# Mutating a nanobody against a VapC family toxin

The starting design is a nanobody (VHH) of 116 residues, set against a largely helical face of a type II toxin-antitoxin system VapC family toxin from a Deltaproteobacteria bacterium. All structures and outcomes here are computed predictions, untested by experiment.

Target sequence: MIFVDSNIPMYAAGKPSEFKEACIQFLLKIEQLKVQAASSVEVLQEILHRFYALRRLQEGVEVYQRFRALPLHFFEIKVEDLDEAKEILISSHHLSSRDAIHLAVMRRNKINKIVTYDRGFLNVKALKVLLPHQV

Starting design: QVQLQESGGGLVQAGGSLRLSCAASGNISSYLTVGWYRQAPGKEREFVAGIIFDSTLYADSVKGRFTISRDNAKNTVYLQMNSLKPEDTAVYYCAAYDSDNEEYYWGQGTQVTVSS

A model of the two together, with the target as the first chain:
Amino acid sequence: MIFVDSNIPMYAAGKPSEFKEACIQFLLKIEQLKVQAASSVEVLQEILHRFYALRRLQEGVEVYQRFRALPLHFFEIKVEDLDEAKEILISSHHLSSRDAIHLAVMRRNKINKIVTYDRGFLNVKALKVLLPHQV
Amino acid sequence: QVQLQESGGGLVQAGGSLRLSCAASGNISSYLTVGWYRQAPGKEREFVAGIIFDSTLYADSVKGRFTISRDNAKNTVYLQMNSLKPEDTAVYYCAAYDSDNEEYYWGQGTQVTVSS
């Protein structure tokens, strides 16, 4: 099972680019059930937050709806995930707080693969970091 | 649950056109995704066309000849098939994923036969 980071649906919804095409092809593999994938409610919140902050909420709602409709599982966030994320941030300077939450959720659910463009994950031990075209 | 009804299949000569429809009904959630697949005799079911993030996607074998479209008001997805070839002969299925229920649904299929 592979965890899908927020930059994947963001690029898939973005302007034409090689990143958009790679993300769309990866998401097609999820729709075809060729890739078993998950994400989290924190990724959904990140999408809404980012577009709201940019004053582009209508676009954010559309990205949310399209990502939410894909055949992947969305994990809930628990207080224990934030406790773990806090410890990750104390011991590591490579991850944002949101990325630390993603990592905590992944660990609780025994997921060791992530598809992302965020290089901060490359410093995490026992984590396979994949670009969309490598899936 | 969700029910899918394909229609528009039939017999057509090579070079001809058909338009398939897939109507979704029943207990439809807000997060339903529909795509087209096909299965020729003795072959595995293969992807034909889909819509992901409002991008249309096609199998290489149908690019430039087939067009997928959606009418959200009717909960219907269409497959316009032009320049049909004998190798397009297959049973065409629509498939839907209901993200709220985490369930996958298939239609019964519609036969498309392309004669030389």

Numbering runs sequentially along each chain, without an antibody scheme. In the binder's CDR2, F53 sits among target P9, A12, A13, L27, V63, R66 and F67, while I52, S55 and L57 lie along the helix carrying target I24 and L28. CDR1 rests near target Q65 and A69, and CDR3 reaches target R68, P71 and E31. Framework residue F47 covers target L28 and Q32. Each round mutates the baseline, meaning the best design so far.

## Round 1

Swap in Y to N at position 104 and the nanobody ends up a weaker predicted binder. In CDR3, Y104 hydrogen-bonds to the backbone of target E31 and leans on target L33. Asparagine may be too short to do both, though the variant has no reliable pose to confirm this. The baseline stands.

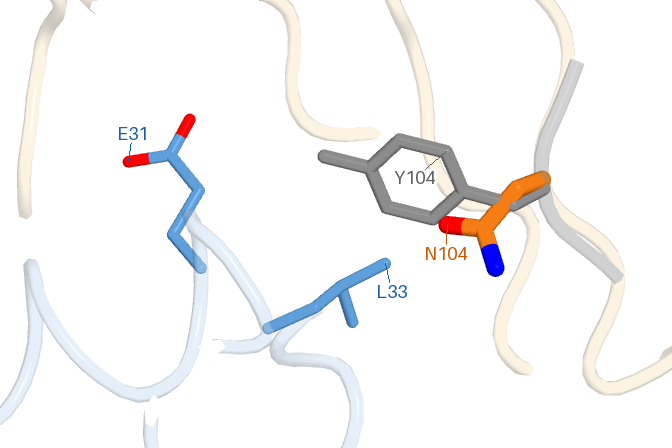
Y to N at position 104 beside target E31 and L33, with the old side chain gray, the new one orange and target residues blue. In every panel, a dashed line is a polar contact in that particular model; the discussion ignores those that don't recur across predictions.

## Round 2

The predicted affinity of the variant with S to G at position 99, set against the baseline, comes out ahead. S99 hydrogen-bonds to target R68 and touches target A69. Glycine bonds to R68 through its backbone, and binder T33 now packs against A69, so losing the side chain may let the loops settle closer. G99 is carried forward.

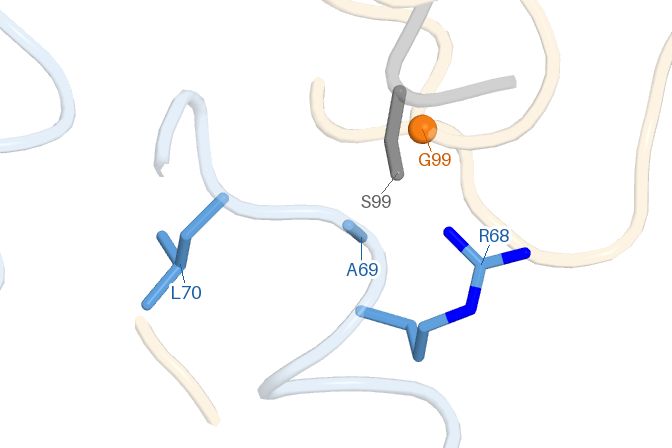
S to G at position 99, with target R68, A69 and L70.

## Round 3

It seems that S to G at position 30 and I to P at position 52, placed in the baseline, are strongly unfavorable to predicted binding. S30 only grazes the target, whereas I52 lies against target I24, L27, L28 and E31. Proline could spoil that packing, but the mutations come together and give no dependable pose. Neither is kept.

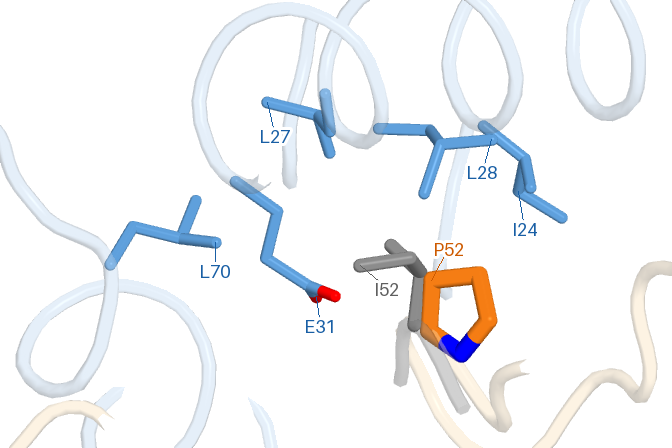
I to P at position 52, with target I24, L27, L28 and E31.

## Round 4

When F to Y at position 53 and Y to S at position 97 are introduced, the modelled complex is much weaker, and its pose is uncertain. Tyrosine may force a hydroxyl into the mostly nonpolar pocket around F53, while serine lacks the ring that covers target A69, L70 and P71. Either could be responsible, and both are dropped.

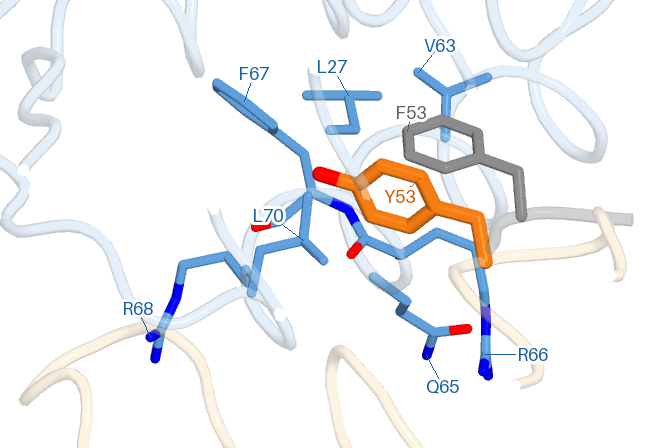
F to Y at position 53, laid onto the earlier pose, with target L27, V63, R66 and F67.

## Round 5

Swap in F to A at position 53 and E to T at position 102, and predicted binding ends up far weaker. No trustworthy pose emerges. Since E102 only brushes target H73, an emptied pocket at binder position 53 is the likelier cause. The baseline is unchanged.

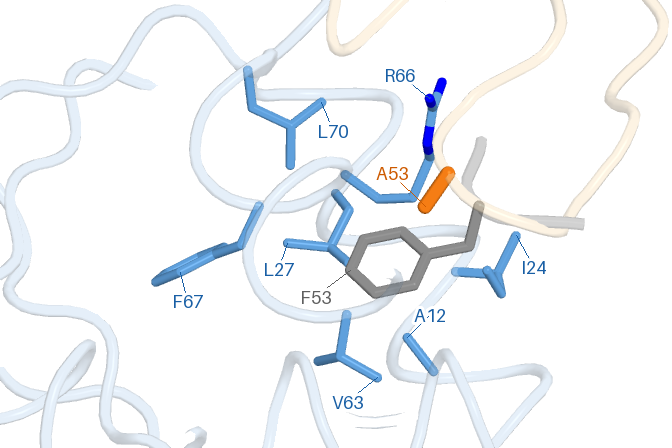
F to A at position 53, laid onto the earlier pose, with target A12, L27, V63 and F67.

## Round 6

With L to P at position 57 and Y to R at position 104, computed affinity comes out far ahead of the baseline. P57 keeps contact with target L28 but leaves target I24. R104 retains the hydrogen bond to the backbone of target E31 and trades packing on target L33 and P71 for a salt bridge with E31. That charge pair plausibly helps, though proline may contribute too. Both join the baseline.

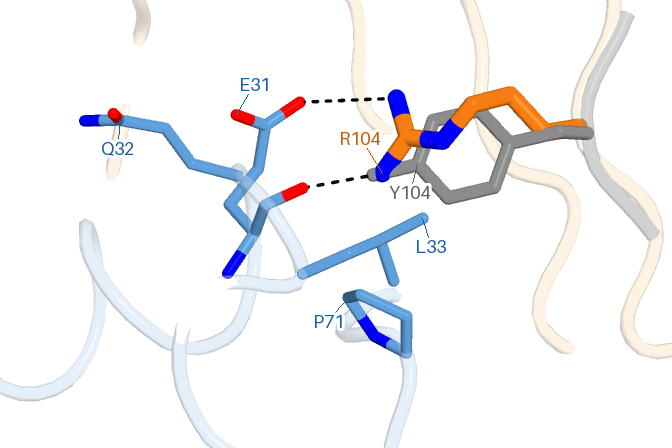
Y to R at position 104, with target E31, Q32, L33 and P71.

## Round 7

It seems that Y to N at position 31 is unfavorable to predicted binding. Binder Y31 spreads across target Y64, Q65, R68 and A69, while asparagine reaches only R68 and A69. This surface appears to suit a broad ring, and Y31 stays.

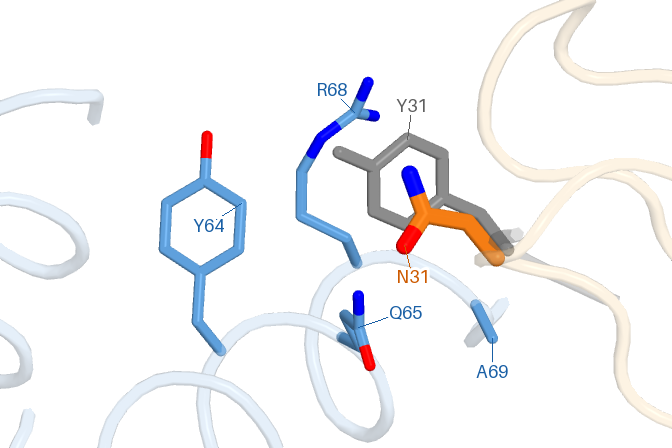
Y to N at position 31, with target Y64, Q65, R68 and A69.

## Round 8

When Y to V at position 97 is introduced, the predicted complex is much weaker. The variant cannot be placed with confidence. Valine is hydrophobic but probably too short to replace the ring over target A69, L70 and P71. This lone mutation shows that Y97 matters in its own right, and the baseline keeps it.

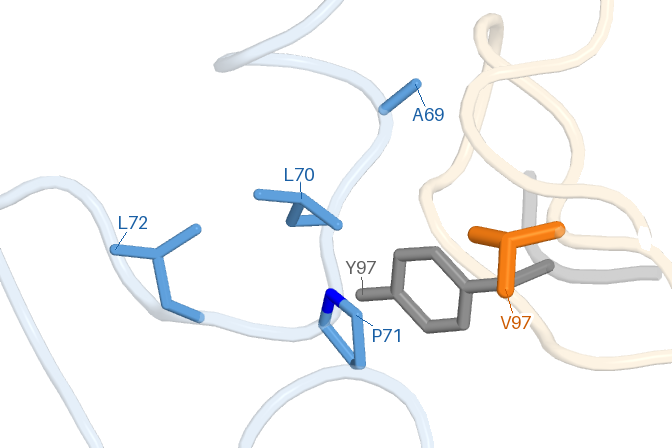
Y to V at position 97, laid onto the earlier pose, with target A69, L70 and P71.

## Round 9

Swap in T to R at position 33 and E to N at position 102, and the design is expected to bind far more weakly. R33 keeps threonine's hydrogen bond to the backbone of target A69, touches target L70 and forms a salt bridge with target E31. However, binder Y37 loses its hydrogen bond to E31, so the bulky arginine may disturb an acid already well partnered. Position 102 remains marginal. Both mutations are discarded.

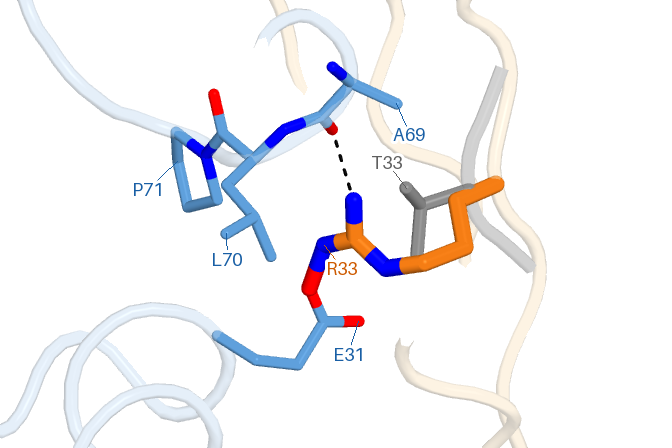
T to R at position 33, with target E31, A69 and L70.

## Round 10

The predicted affinity of the variant with D to E at position 54 comes out behind the baseline. D54, initially paired with target R66, now forms a salt bridge with target K20. Glutamate hardly meets that lysine, suggesting that length matters as well as charge. A hydrogen bond gained between binder E102 and target H73 does not compensate, and D54 stays.

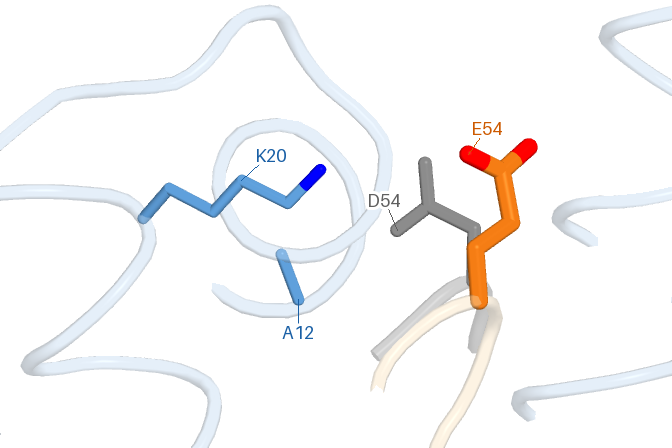
D to E at position 54, with target A12 and K20.

## Round 11

Placed in the baseline, S to R at position 55 and P to R at position 57 seem highly unfavorable to modelled binding. The compact originals rest on target I24 and L28, respectively. Long, charged side chains probably suit this nonpolar patch poorly, although no settled pose shows how. Neither is adopted.

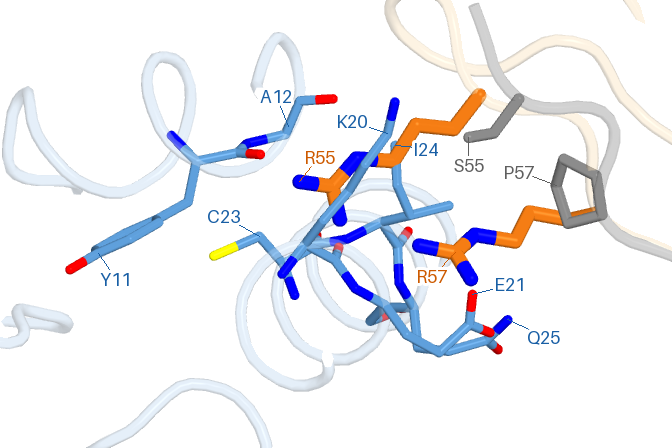
S to R at position 55 and P to R at position 57, laid onto the earlier pose, with target K20, E21, I24 and Q25.

## Round 12

When G to S at position 99 and R to Y at position 104 are introduced, the computed complex is far weaker. Target E31 loses both its salt bridge and its hydrogen bond from binder Y37. S99 touches target A69 in place of binder T33 and lacks glycine's bond to target R68. These reversals fit the earlier gains without separating them, and the baseline holds.

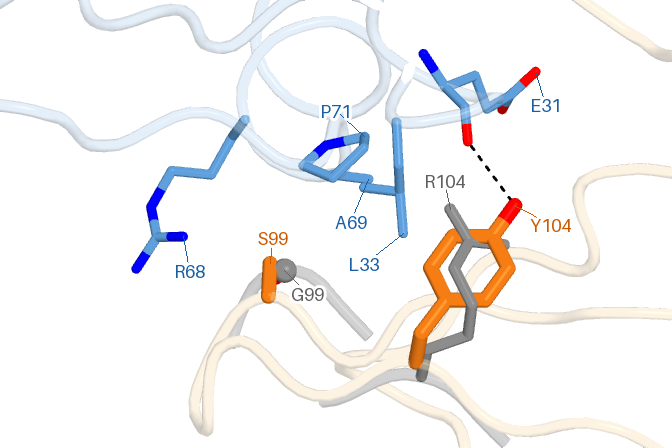
G to S at position 99 and R to Y at position 104, with target E31, L33, R68 and A69.

## Round 13

Swap in S to N at position 30 and N to T at position 101, and the nanobody ends up a stronger predicted binder. Where serine skims target Q65, N30 packs against it, and the backbones of binder N30 and L32 gain hydrogen bonds to target R66. Position 101 makes no lasting contact before or after, so CDR1 is the likelier source of the gain. Both are carried forward.

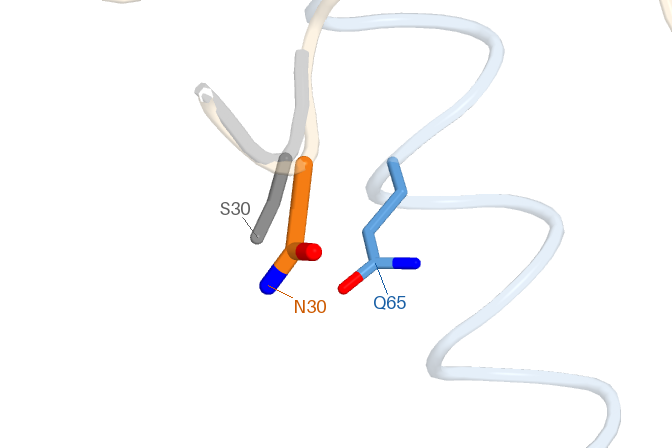
S to N at position 30, with target Q65.

## Round 14

With N to S at position 30 and R to Y at position 104, predicted affinity comes out far behind the baseline. The CDR1 backbone bonds to target R66 disappear. Y104 lies against target L33 and P71 but makes neither of arginine's polar links to target E31. Ring packing apparently cannot offset the combined losses, so N30 and R104 remain.

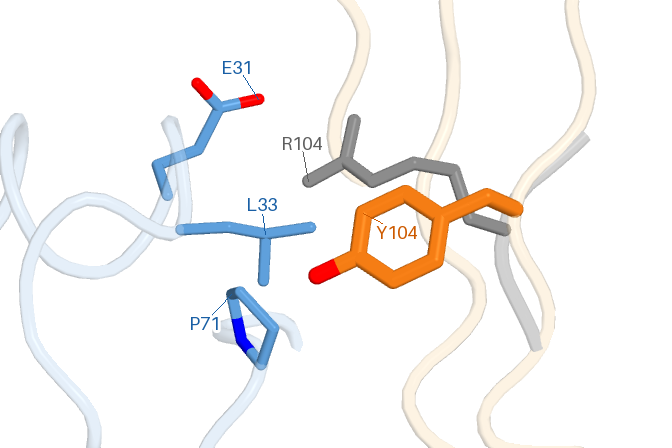
R to Y at position 104, with target E31, L33 and P71.

## Round 15

It seems that G to D at position 99 and R to H at position 104 are very unfavorable to computed binding. The pose is unresolved. Aspartate may crowd the loop despite the positive charge of nearby target R68, and histidine, shorter and mostly neutral, is unlikely to replace the salt bridge with target E31. Both are dropped.

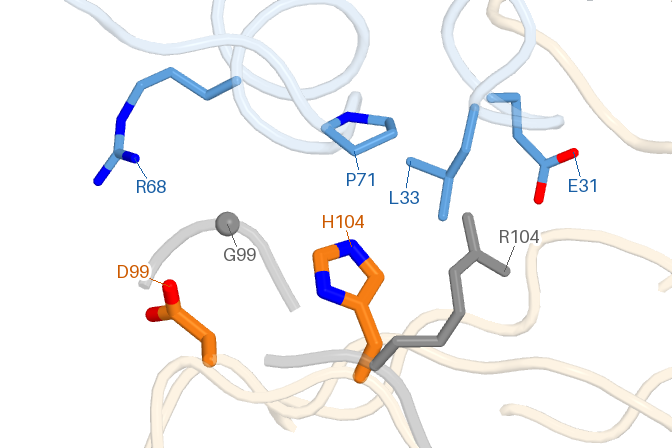
G to D at position 99 and R to H at position 104, laid onto the earlier pose, with target E31, L33 and R68.

## Round 16

When L to S at position 32 and F to V at position 53 are introduced, the modelled complex is much weaker. V53 retains target A12, A13 and R66 but loses P9, L27, V63 and F67. CDR1 also loosens, giving up its hydrogen bonds to target R66 and A69 and the packing of N30 on target Q65. Both sites may contribute, and the baseline stands.

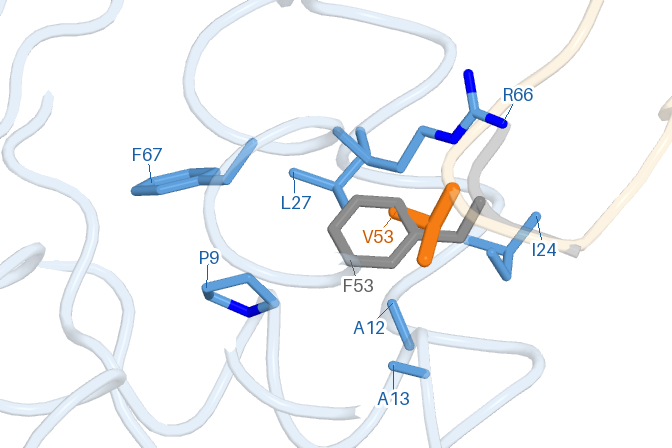
F to V at position 53, with target P9, A12, A13, L27, R66 and F67.

## Round 17

Swap in N to Y at position 30 and F to E at position 53, and predicted binding ends up far weaker. The nanobody adopts a different pose, with Y30 at target R119 and E53 at target L131 and Q134. The cost of burying a charge in the original pocket could explain the move. Neither mutation is kept.

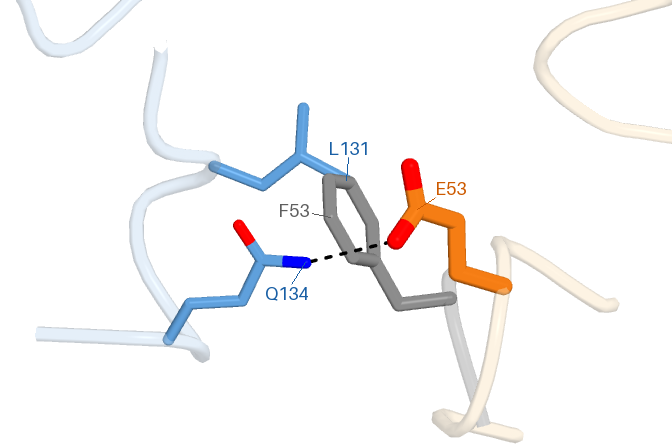
F to E at position 53, with the old binder laid onto the new pose beside target L131 and Q134.

## Round 18

With N to D at position 30 and F to I at position 53, computed affinity comes out behind the baseline. I53 keeps much of the pocket, adding target I24 and a backbone bond to target R66, but misses target P9 and V63. D30 still meets target Q65, yet the CDR1 bonds to R66 vanish. Isoleucine's hydrophobic bulk may explain why this loss is milder than the others involving position 53. The baseline is retained.

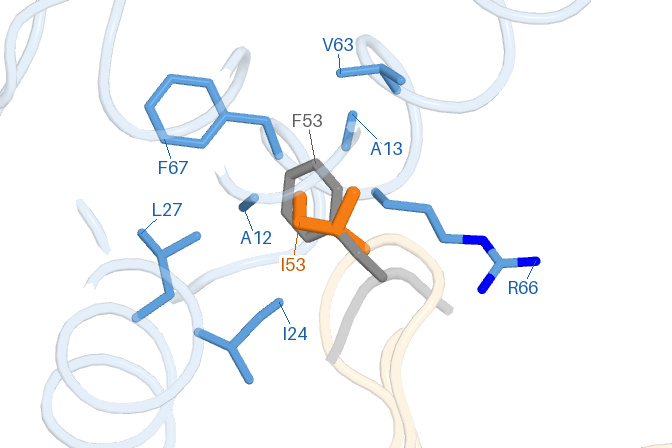
F to I at position 53, with target A12, I24, L27, V63, R66 and F67.

## The best design

The design from round 13 is best overall: QVQLQESGGGLVQAGGSLRLSCAASGNISNYLTVGWYRQAPGKEREFVAGIIFDSTPYADSVKGRFTISRDNAKNTVYLQMNSLKPEDTAVYYCAAYDGDTEERYWGQGTQVTVSS

It carries S to N at position 30, L to P at position 57, S to G at position 99, N to T at position 101 and Y to R at position 104. It is predicted to bind far better than the start, with a confidently modelled interface.

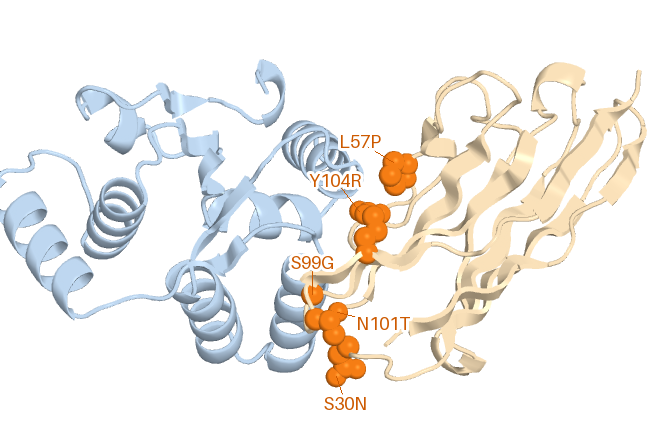
The whole final complex, with the target pale blue, the binder pale orange and side chains that differ from the start as orange spheres.

## What this target wants from a binder

The predictions favor an aromatic core: binder Y97 over target A69, L70 and P71, binder Y31 across target Y64, Q65, R68 and A69, and binder F53 in the pocket lined by target A12, L27, V63 and F67. Single mutations support both tyrosines. F53 changes only alongside other positions, but every such variant falls behind. Next to it, binder I52, S55 and P57 give the target's I24 and L28 patch uncharged partners.

Around this core, the favored design pairs binder R104 with target E31 and the short acid D54 with target K20. It has glycine at position 99 beside target R68, and N30 in a CDR1 whose backbone bonds to target R66. The cases for R104 and N30 rest on paired mutations.

The predictions argue against shrinking the aromatic residues, adding polarity at position 53 or lengthening D54. Variants carrying proline at position 52, or arginine at position 33 or at 55 and 57, also fare poorly. A new salt bridge is no guarantee of better predicted binding, particularly when an existing hydrogen bond is lost along the way.